# Fitting a nanobody to a Pseudomonas helix-turn-helix regulator

The chemical problem at this site was its mixed surface. The target, a helix-turn-helix transcriptional regulator from Pseudomonas, presented helices and loops in which leucines and isoleucines lay among arginines, glutamates and glutamines. A nanobody had to cover the nonpolar patches while leaving the neighbouring polar groups either a partner or access to water. All structures here were computed, so every effect on binding is a prediction and none is a measurement.

Target sequence: MARLEQIAPAPHPRAPATGGLCPRRERMVKQLILANLGDSLEVAELARACALSRSHFSRAFKCSTGLSPQEWIRQQRIQRAKELIIHSALSLTQISQECGFCDQAHFCHIFSRSEGVNPMTWRNHQLRVIAA

Starting nanobody: EVQVVESGGGLVQPGGSLRLSCAASGFPRSIMPIGIAWYRQAPGNQHERVAIILNNGKTHYPDSVKGRFTISRDNAKNTGYLQMNSLKSEDTAVYYCARIVVDVDTNVFLTYWGQGTQVTVSS

In silico complex, binder last:
């Protein structure tokens, strides 16, 4: 049996499914986003994968997840960065690239707004927790 | 039930090689892999990250093992590997495999750990 550790996503209420994506489409589009976080993600292509117009997709996605597609993508990129900080020896520049941020400065800004501390401080705290 | 099992550890002389395996099974259908990482811990030391392979195939290593260790995976067997060459006494440790995943239904990031496999490098 494997030991389990997890990092919880940022909290947000999930809207009821009325007017949202059906569960099959919701899982499929989330998988598509999560598989491609390090690349450019076009909302129009995500909408096409769901057989919806861009505007209909954005509304349905927000109904299902509580966040616009771009907000949800940003949240997932930060979560991916936290995993890479914990599990790799990657530099912050490499982490920003792997997570699809345009540069390290933008990554640090977005990370700090999300986590309350810059990524280097967050990394140092996590290393102390692991070492304990 | 998810299982993560390391194997391939043992006793080896300095300069020798070992190949560790990390076989996984039992992941729910909602689990999407992010990466496989190897850690090591020697007595009295903290955990050291020694290798990671991401789902896009990219690999990363700290300087302490770069050029000597190679991480790979076989997706069909759901198994990761760590090839360790030119082993040194300071490589002696328990090696742990971490399966880094996300559950797309809950949006929860999860790390599943094996129980570890002992590697001992001594003459």
């Amino acid at each position: 049996m494997a030991r389990l550790e997890q990092i919880a996503p940022a909290p947000h209420p999930r809207a009821p499914a009325t007017g949202g994506l059906c569960p099959r489409r919701e899982r499929m589009v989330k998988q598509l986003i999560l598989a491609n976080l390090g690349d450019s993600l076009e909302v129009a292509e995500l909408a096409r994968a769901c057989a919806l117009s861009r505007s209909h997709f954005s509304r349905a996605f927000k109904c299902s997840t509580g966040l616009s597609p771009q907000e949800w993508i940003r949240q997932q990129r930060i979560q991916r960065a936290k995993e890479l900080i914990i599990h790799s020896a990657l530099s912050l520049t490499q982490i920003s690239q792997e997570c699809g941020f345009c540069d390290q400065a933008h990554f640090c800004h977005i990370f700090s707004r999300s986590e309350g501390v810059n990524p280097m401080t967050w990394r140092n705290h996590q290393l102390r927790v692991i070492a304990a | 039930e998810v299982q993560v099992v390391e194997s391939g550890g043992g006793l080896v002389q300095p300069g020798g090689s070992l190949r560790l395996s990390c076989a996984a099974s039992g992941f729910p259908r909602s689990i999407m892999p992010i990466g496989i990482a190897w850690y090591r811990q020697a007595p009295g030391n903290q955990h050291e990250r020694v290798a990671i392979i991401l789902n896009n195939g990219k690999t990363h290593y700290p300087d302490s093992v770069k050029g000597r260790f190679t991480i790979s995976r076989d997706n069909a067997k759901n198994t990761g590997y760590l090839q360790m060459n030119s082993l040194k006494s300071e490589d002696t440790a328990v090696y742990y495999c971490a399966r880094i995943v996300v559950d797309v239904d809950t949006n929860v990031f999860l790390t599943y750990w094996g129980q570890g496999t002992q590697v001992t490098v001594s003459s």

Numbering runs sequentially along each chain, with no antibody scheme. Each step was made on the best design so far, called the template, and compared with it.

## CDR1 beside target Arg27

Step 1 was Arg29Ser, and following it the complex was predicted to be more stable. Binder Arg29, in CDR1, had held a positive charge close to target Arg27, whereas serine formed a hydrogen bond with that arginine. Relief of the repulsion probably helped, perhaps along with the new bond. The variant became the template.

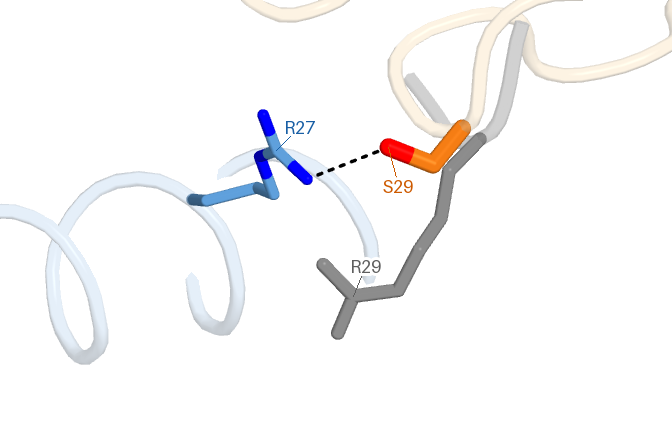
Arg29Ser beside target Arg27, with the old side chain in gray, the new one in orange and target residues in blue. Here and below, any dashes link polar atoms that lie close in one sampled model; some don't hold up in repeat predictions, and the text doesn't count them.

Step 2 set Ser29Leu against the template, and the predicted advantage went to the template by a wide margin. Leucine had no hydroxyl to continue the serine's hydrogen bond with target Arg27, and its bulk may have been hard to accommodate. The variant could not be placed reliably on the target, so the cause remained uncertain. Ser29 stayed.

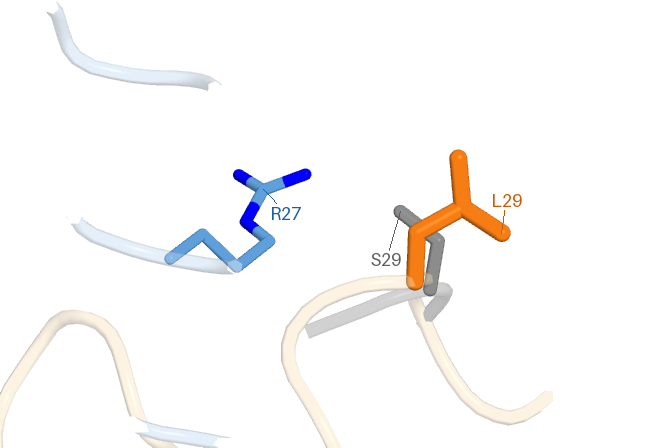
Ser29Leu shown with target Arg27.

Step 3 was Ser30Ile, which, if tested, should come out behind the template. Binder Ser30 had only grazed target Arg27, while isoleucine packed against it. Elsewhere, binder Asn107 gained contact with target Trp72, and binder Phe109 with target Arg80. These added contacts did not explain the poorer result, and the substitution was dropped.

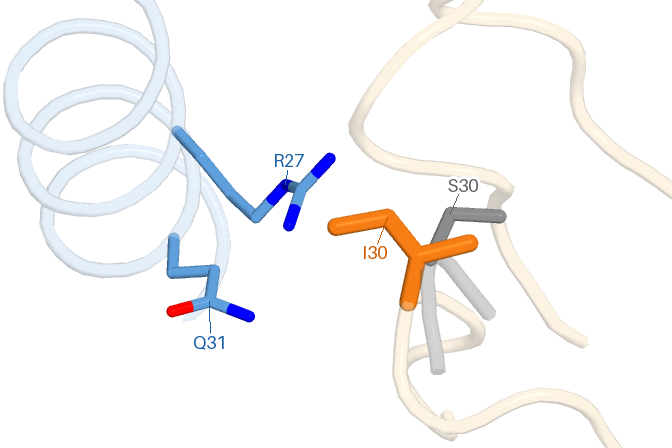
Ser30Ile shown with target Arg27 and Gln31.

## CDR3 along the helices, and the Arg27 edge

Step 4 gave the Thr111His variant, predicted to bind far less avidly than the template. In CDR3, Thr111 had both packed against and hydrogen-bonded to target His87, while its backbone paired with that of target Glu5. No dependable binding geometry emerged with histidine. A plausible reading was that an imidazole ring could not fit where the short, branched threonine had positioned its hydroxyl. Thr111 was kept.

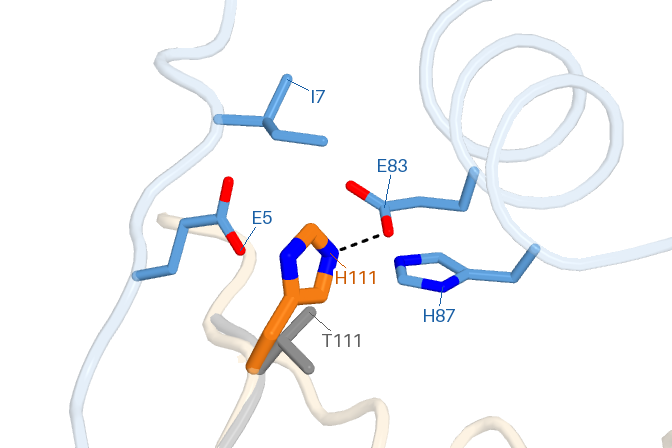
Thr111His shown with target Glu5, Ile7, Glu83 and His87.

Following Asn107Gly + Val108Thr in step 5, the modelled complex was much more stable. Binder Asn107 had hydrogen-bonded to target Gln76, which glycine merely brushed. Binder Val108 had rested against target Gln6 and Pro9, while threonine found no lasting partner. Meanwhile, binder Asp105 gained a backbone hydrogen bond to target Lys30, and target Arg80 gained packing from binder Phe109 as it lost that from binder Ile34.

Both substituted positions gave up contacts, so the benefit may have come from how CDR3 settled as a whole. Glycine permits unusual backbone angles and threonine tolerates water better than valine, but neither substitution was tried alone and neither could take the credit. Both entered the template.

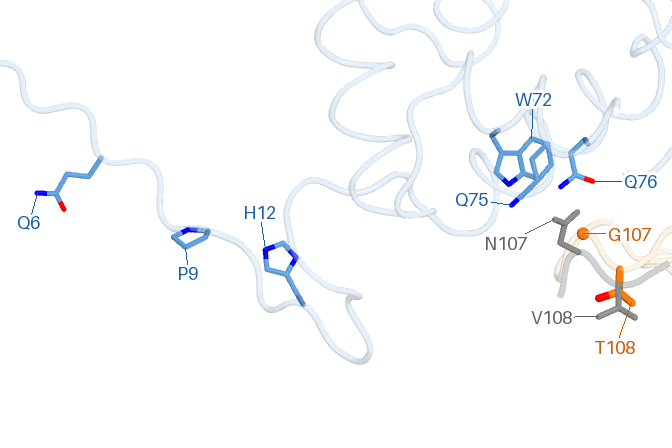
Asn107Gly + Val108Thr shown with target Gln6, Pro9, His12, Trp72, Gln75 and Gln76.

In step 6, Ser29Gly versus the template was a tie in predicted binding. By now binder Ser29 only skimmed target Arg27, and glycine made no persistent contact. The hydroxyl therefore looked dispensable, suggesting that step 1 had owed more to removing arginine than to adding a hydrogen bond. The template kept its serine.

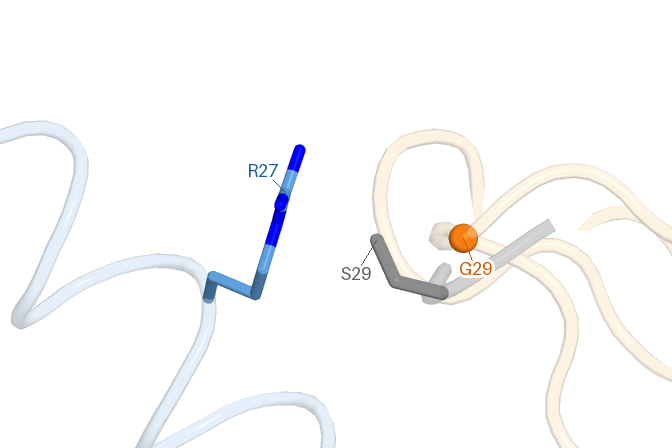
Ser29Gly shown with target Arg27.

Step 7 was Asp105Gly, which would be expected to trail the template in a binding test. In CDR3, Asp105 had formed a salt bridge with target Arg27 and a backbone hydrogen bond to target Lys30. Glycine preserved the backbone bond but lost the charge pair, making the missing carboxylate the likely cause. Asp105 was retained.

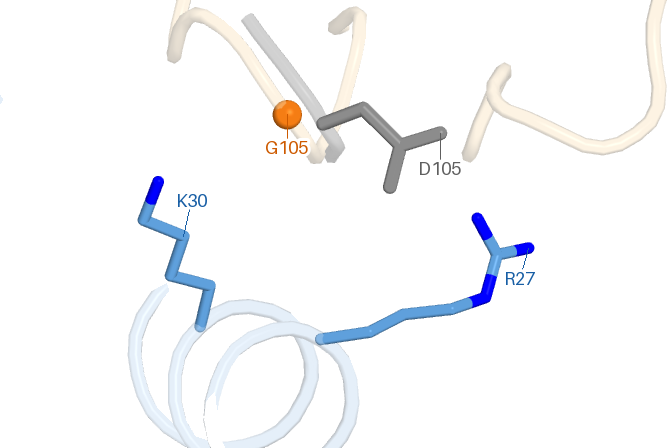
Asp105Gly shown with target Arg27 and Lys30.

The Phe109Trp variant of step 8 was predicted to bind more avidly than the template. Binder Phe109 had lain against target Gln79, Arg80 and Glu83. Tryptophan held those contacts, reached target Leu37 and hydrogen-bonded to target Gln76, while binder Thr111 gained a hydrogen bond to target Glu83. Indole seemed well suited to this mixed patch, offering a broader nonpolar face together with an NH donor that phenylalanine lacks. Trp109 was carried forward.

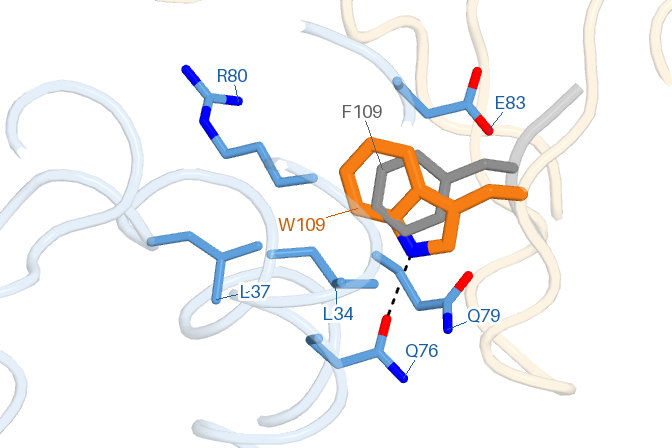
Phe109Trp shown with target Leu34, Leu37, Gln76, Gln79, Arg80 and Glu83.

After Ile100Asp in step 9, the complex was computed to be far less stable. Binder Ile100, early in CDR3, had packed against target Glu83 and His87. The aspartate variant yielded no trustworthy arrangement to inspect, but exchanging a hydrocarbon for a negative charge beside a glutamate probably both removed packing and introduced repulsion. The template was unchanged.

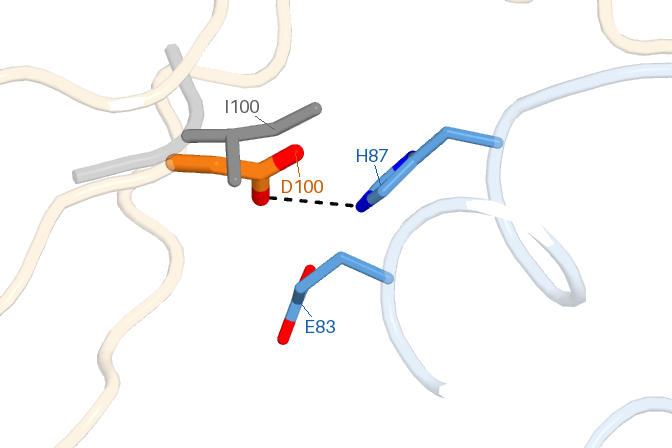
Ile100Asp shown with target Glu83 and His87.

## CDR1 on the helix from target Arg27 to Ala35

Step 10 compared Met32Leu with the template, and predicted binding came out even. Binder Met32 had covered target Gln31, Leu34 and Ala35. Leucine kept the contacts with Leu34 and Ala35 but not with Gln31, which suggested that covering the nonpolar pair was sufficient here. Met32 remained.

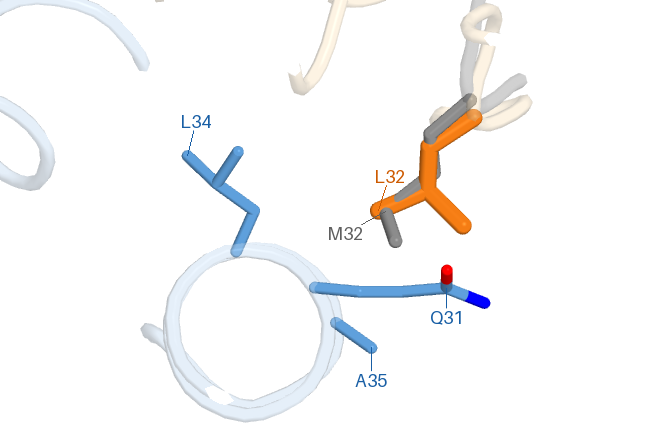
Met32Leu shown with target Gln31, Leu34 and Ala35.

Step 11 was Ser30Gly, which should finish level with the template if tested. Serine and glycine alike made only glancing contact with target Arg27, so there was apparently little to lose. Taken with step 3, this suggested that binder position 30 suited small residues better than a bulky, branched one. Ser30 stayed.

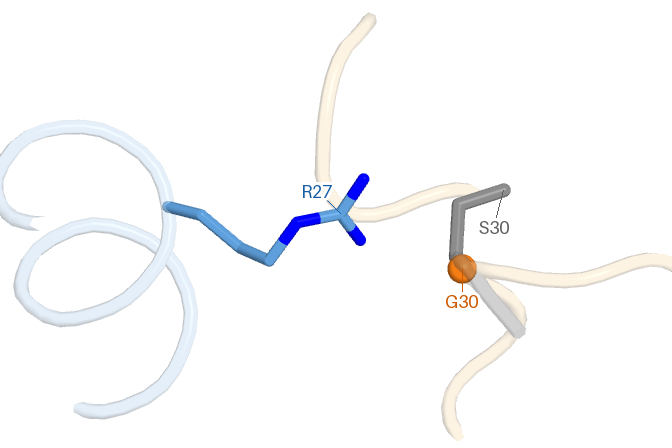
Ser30Gly shown with target Arg27.

## CDR2 and CDR3 around target Glu83 and His87

Step 12 produced the Ile52His variant, expected to bind much less avidly than the template. In CDR2, Ile52 had sat against target His87 and Ser88. Histidine came near target Glu83, Leu84, His87 and Ser88 without settling firmly on any of them. The flat, polar ring apparently could not reproduce the fit of the aliphatic side chain, and Ile52 was kept.

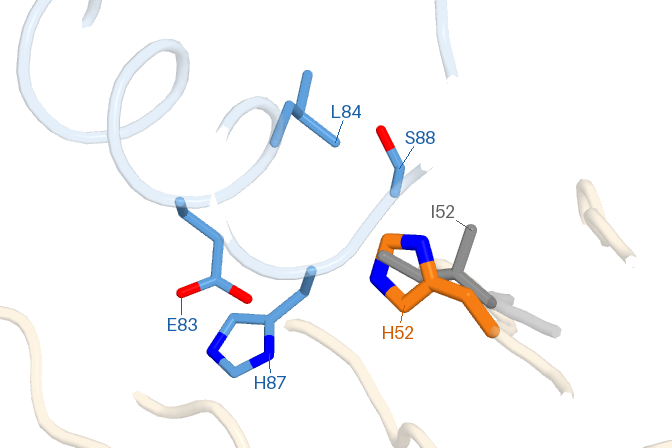
Ile52His shown with target Glu83, Leu84, His87 and Ser88.

Following Ile52Gln + Trp109Tyr in step 13, the predicted complex was far less stable. Binder Gln52 still touched target Ser88 but exchanged isoleucine's packing on target His87 for a hydrogen bond to its backbone. Binder Tyr109 stayed against target Gln79, Arg80 and Glu83, hydrogen-bonded to Arg80 and paired backbones with target Ile7, but lacked tryptophan's contacts with target Leu37 and Gln76.

The nanobody also shifted. Its Val4, Thr108 and Leu110 picked up target Ala2, Ala8 and Leu4, respectively. In exchange, binder Met32 left target Gln31, binder Gln46 left target Ala131, and binder Arg49 lost its hydrogen bond to the backbone of target Ile85. Earlier steps made either substitution a plausible contributor, but their effects could not be separated. Neither was adopted.

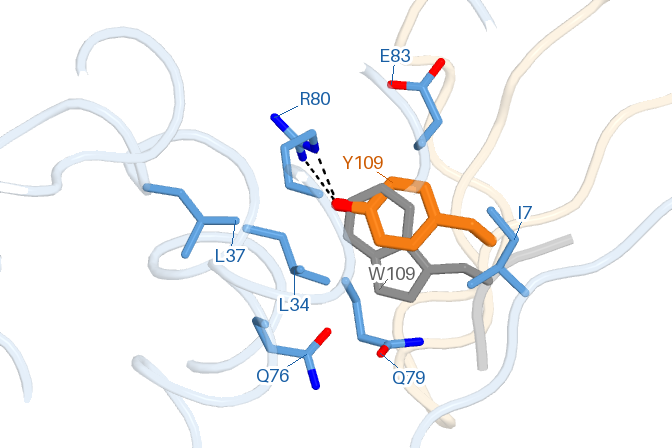
Trp109Tyr shown with target Ile7, Leu34, Leu37, Gln76, Gln79, Arg80 and Glu83.

Step 14 matched Ile100Ser against the template, with a large predicted advantage to the template. Serine hydrogen-bonded to target Glu83 but gave up isoleucine's packing on that residue and on target His87. Binder Asp105 also lost its backbone bond to target Lys30. Since neutral serine fared badly too, charge was probably not the whole explanation for step 9: both replacements removed nonpolar bulk. Ile100 remained.

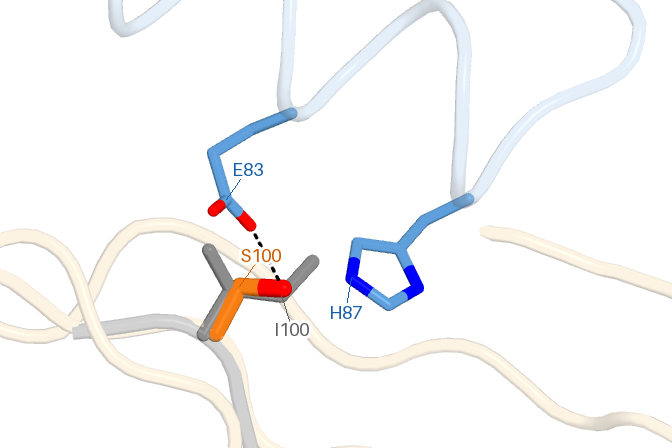
Ile100Ser shown with target Glu83 and His87.

## CDR3 over target Leu34

Step 15 was Val102Gln + Gly107Phe, which should fall far behind the template if tested. Binder Val102 had packed against target Leu34, and binder Gly107 had lightly touched target Trp72 and Gln76. The variant had no convincing placement on the target. A polar amide beside leucine or a large ring in place of glycine could each have disturbed the loop, but the cause was unresolved and the pair was dropped.

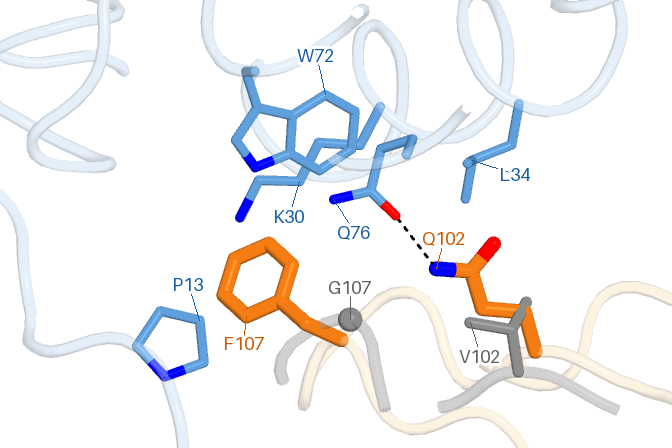
Val102Gln + Gly107Phe shown with target Pro13, Lys30, Leu34, Trp72 and Gln76.

The Val102His variant of step 16 was predicted to bind far less avidly than the template. Histidine met target Leu34 as valine had, but binder Val104 lost its packing on target Gln31 and Leu34, and binder Asp105 lost its backbone bond to target Lys30. The larger side chain may have kept its own contact while lifting its neighbours off the helix. Val102 was retained.

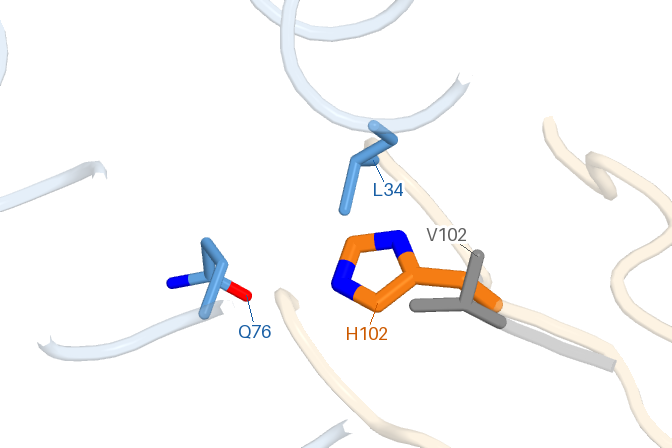
Val102His shown with target Leu34 and Gln76.

## The whole interface

The best design overall was the template established in step 8. It carried Arg29Ser + Asn107Gly + Val108Thr + Phe109Trp and was predicted to bind far better than the starting nanobody, with a confidently modelled interface.

Final sequence: EVQVVESGGGLVQPGGSLRLSCAASGFPSSIMPIGIAWYRQAPGNQHERVAIILNNGKTHYPDSVKGRFTISRDNAKNTGYLQMNSLKSEDTAVYYCARIVVDVDTGTWLTYWGQGTQVTVSS

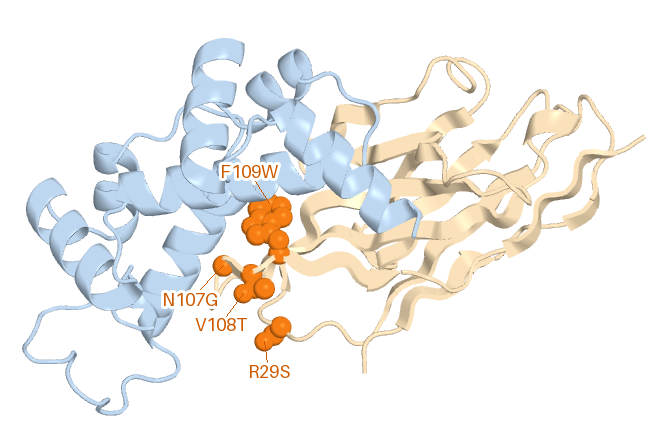
The whole final complex, with the target in pale blue, the binder in pale orange and the side chains that differ from the start as orange spheres.

The predictions favored aliphatic packing around target Glu83, His87 and Ser88, supplied by binder Ile52 and Ile100, with the compact Thr111 adding hydrogen bonds. Over target Leu34 they favored a small nonpolar residue at binder position 102 and accepted either methionine or leucine at 32. Tryptophan was preferred at binder position 109, and Gly107 with Thr108 was favored as a pair. Near target Arg27, the preferred binder had an acidic residue at 105 and small residues at 29 and 30.

Other contacts appeared in the final model but were never varied. Binder framework residues Tyr39 and Arg49 hydrogen-bonded to the target backbone between Ile85 and Ser88, while binder Leu54, Asn56 and Lys58 gathered around target Glu98.

On the binder, the predictions argued against arginine at 29, bulky aliphatic residues at 29 or 30, removing the charge at 105, histidine at 111, and polar replacements at 52, 100 or 102. Where an aliphatic side chain already fitted this target, they favored keeping that packing, even when a replacement offered a new hydrogen bond.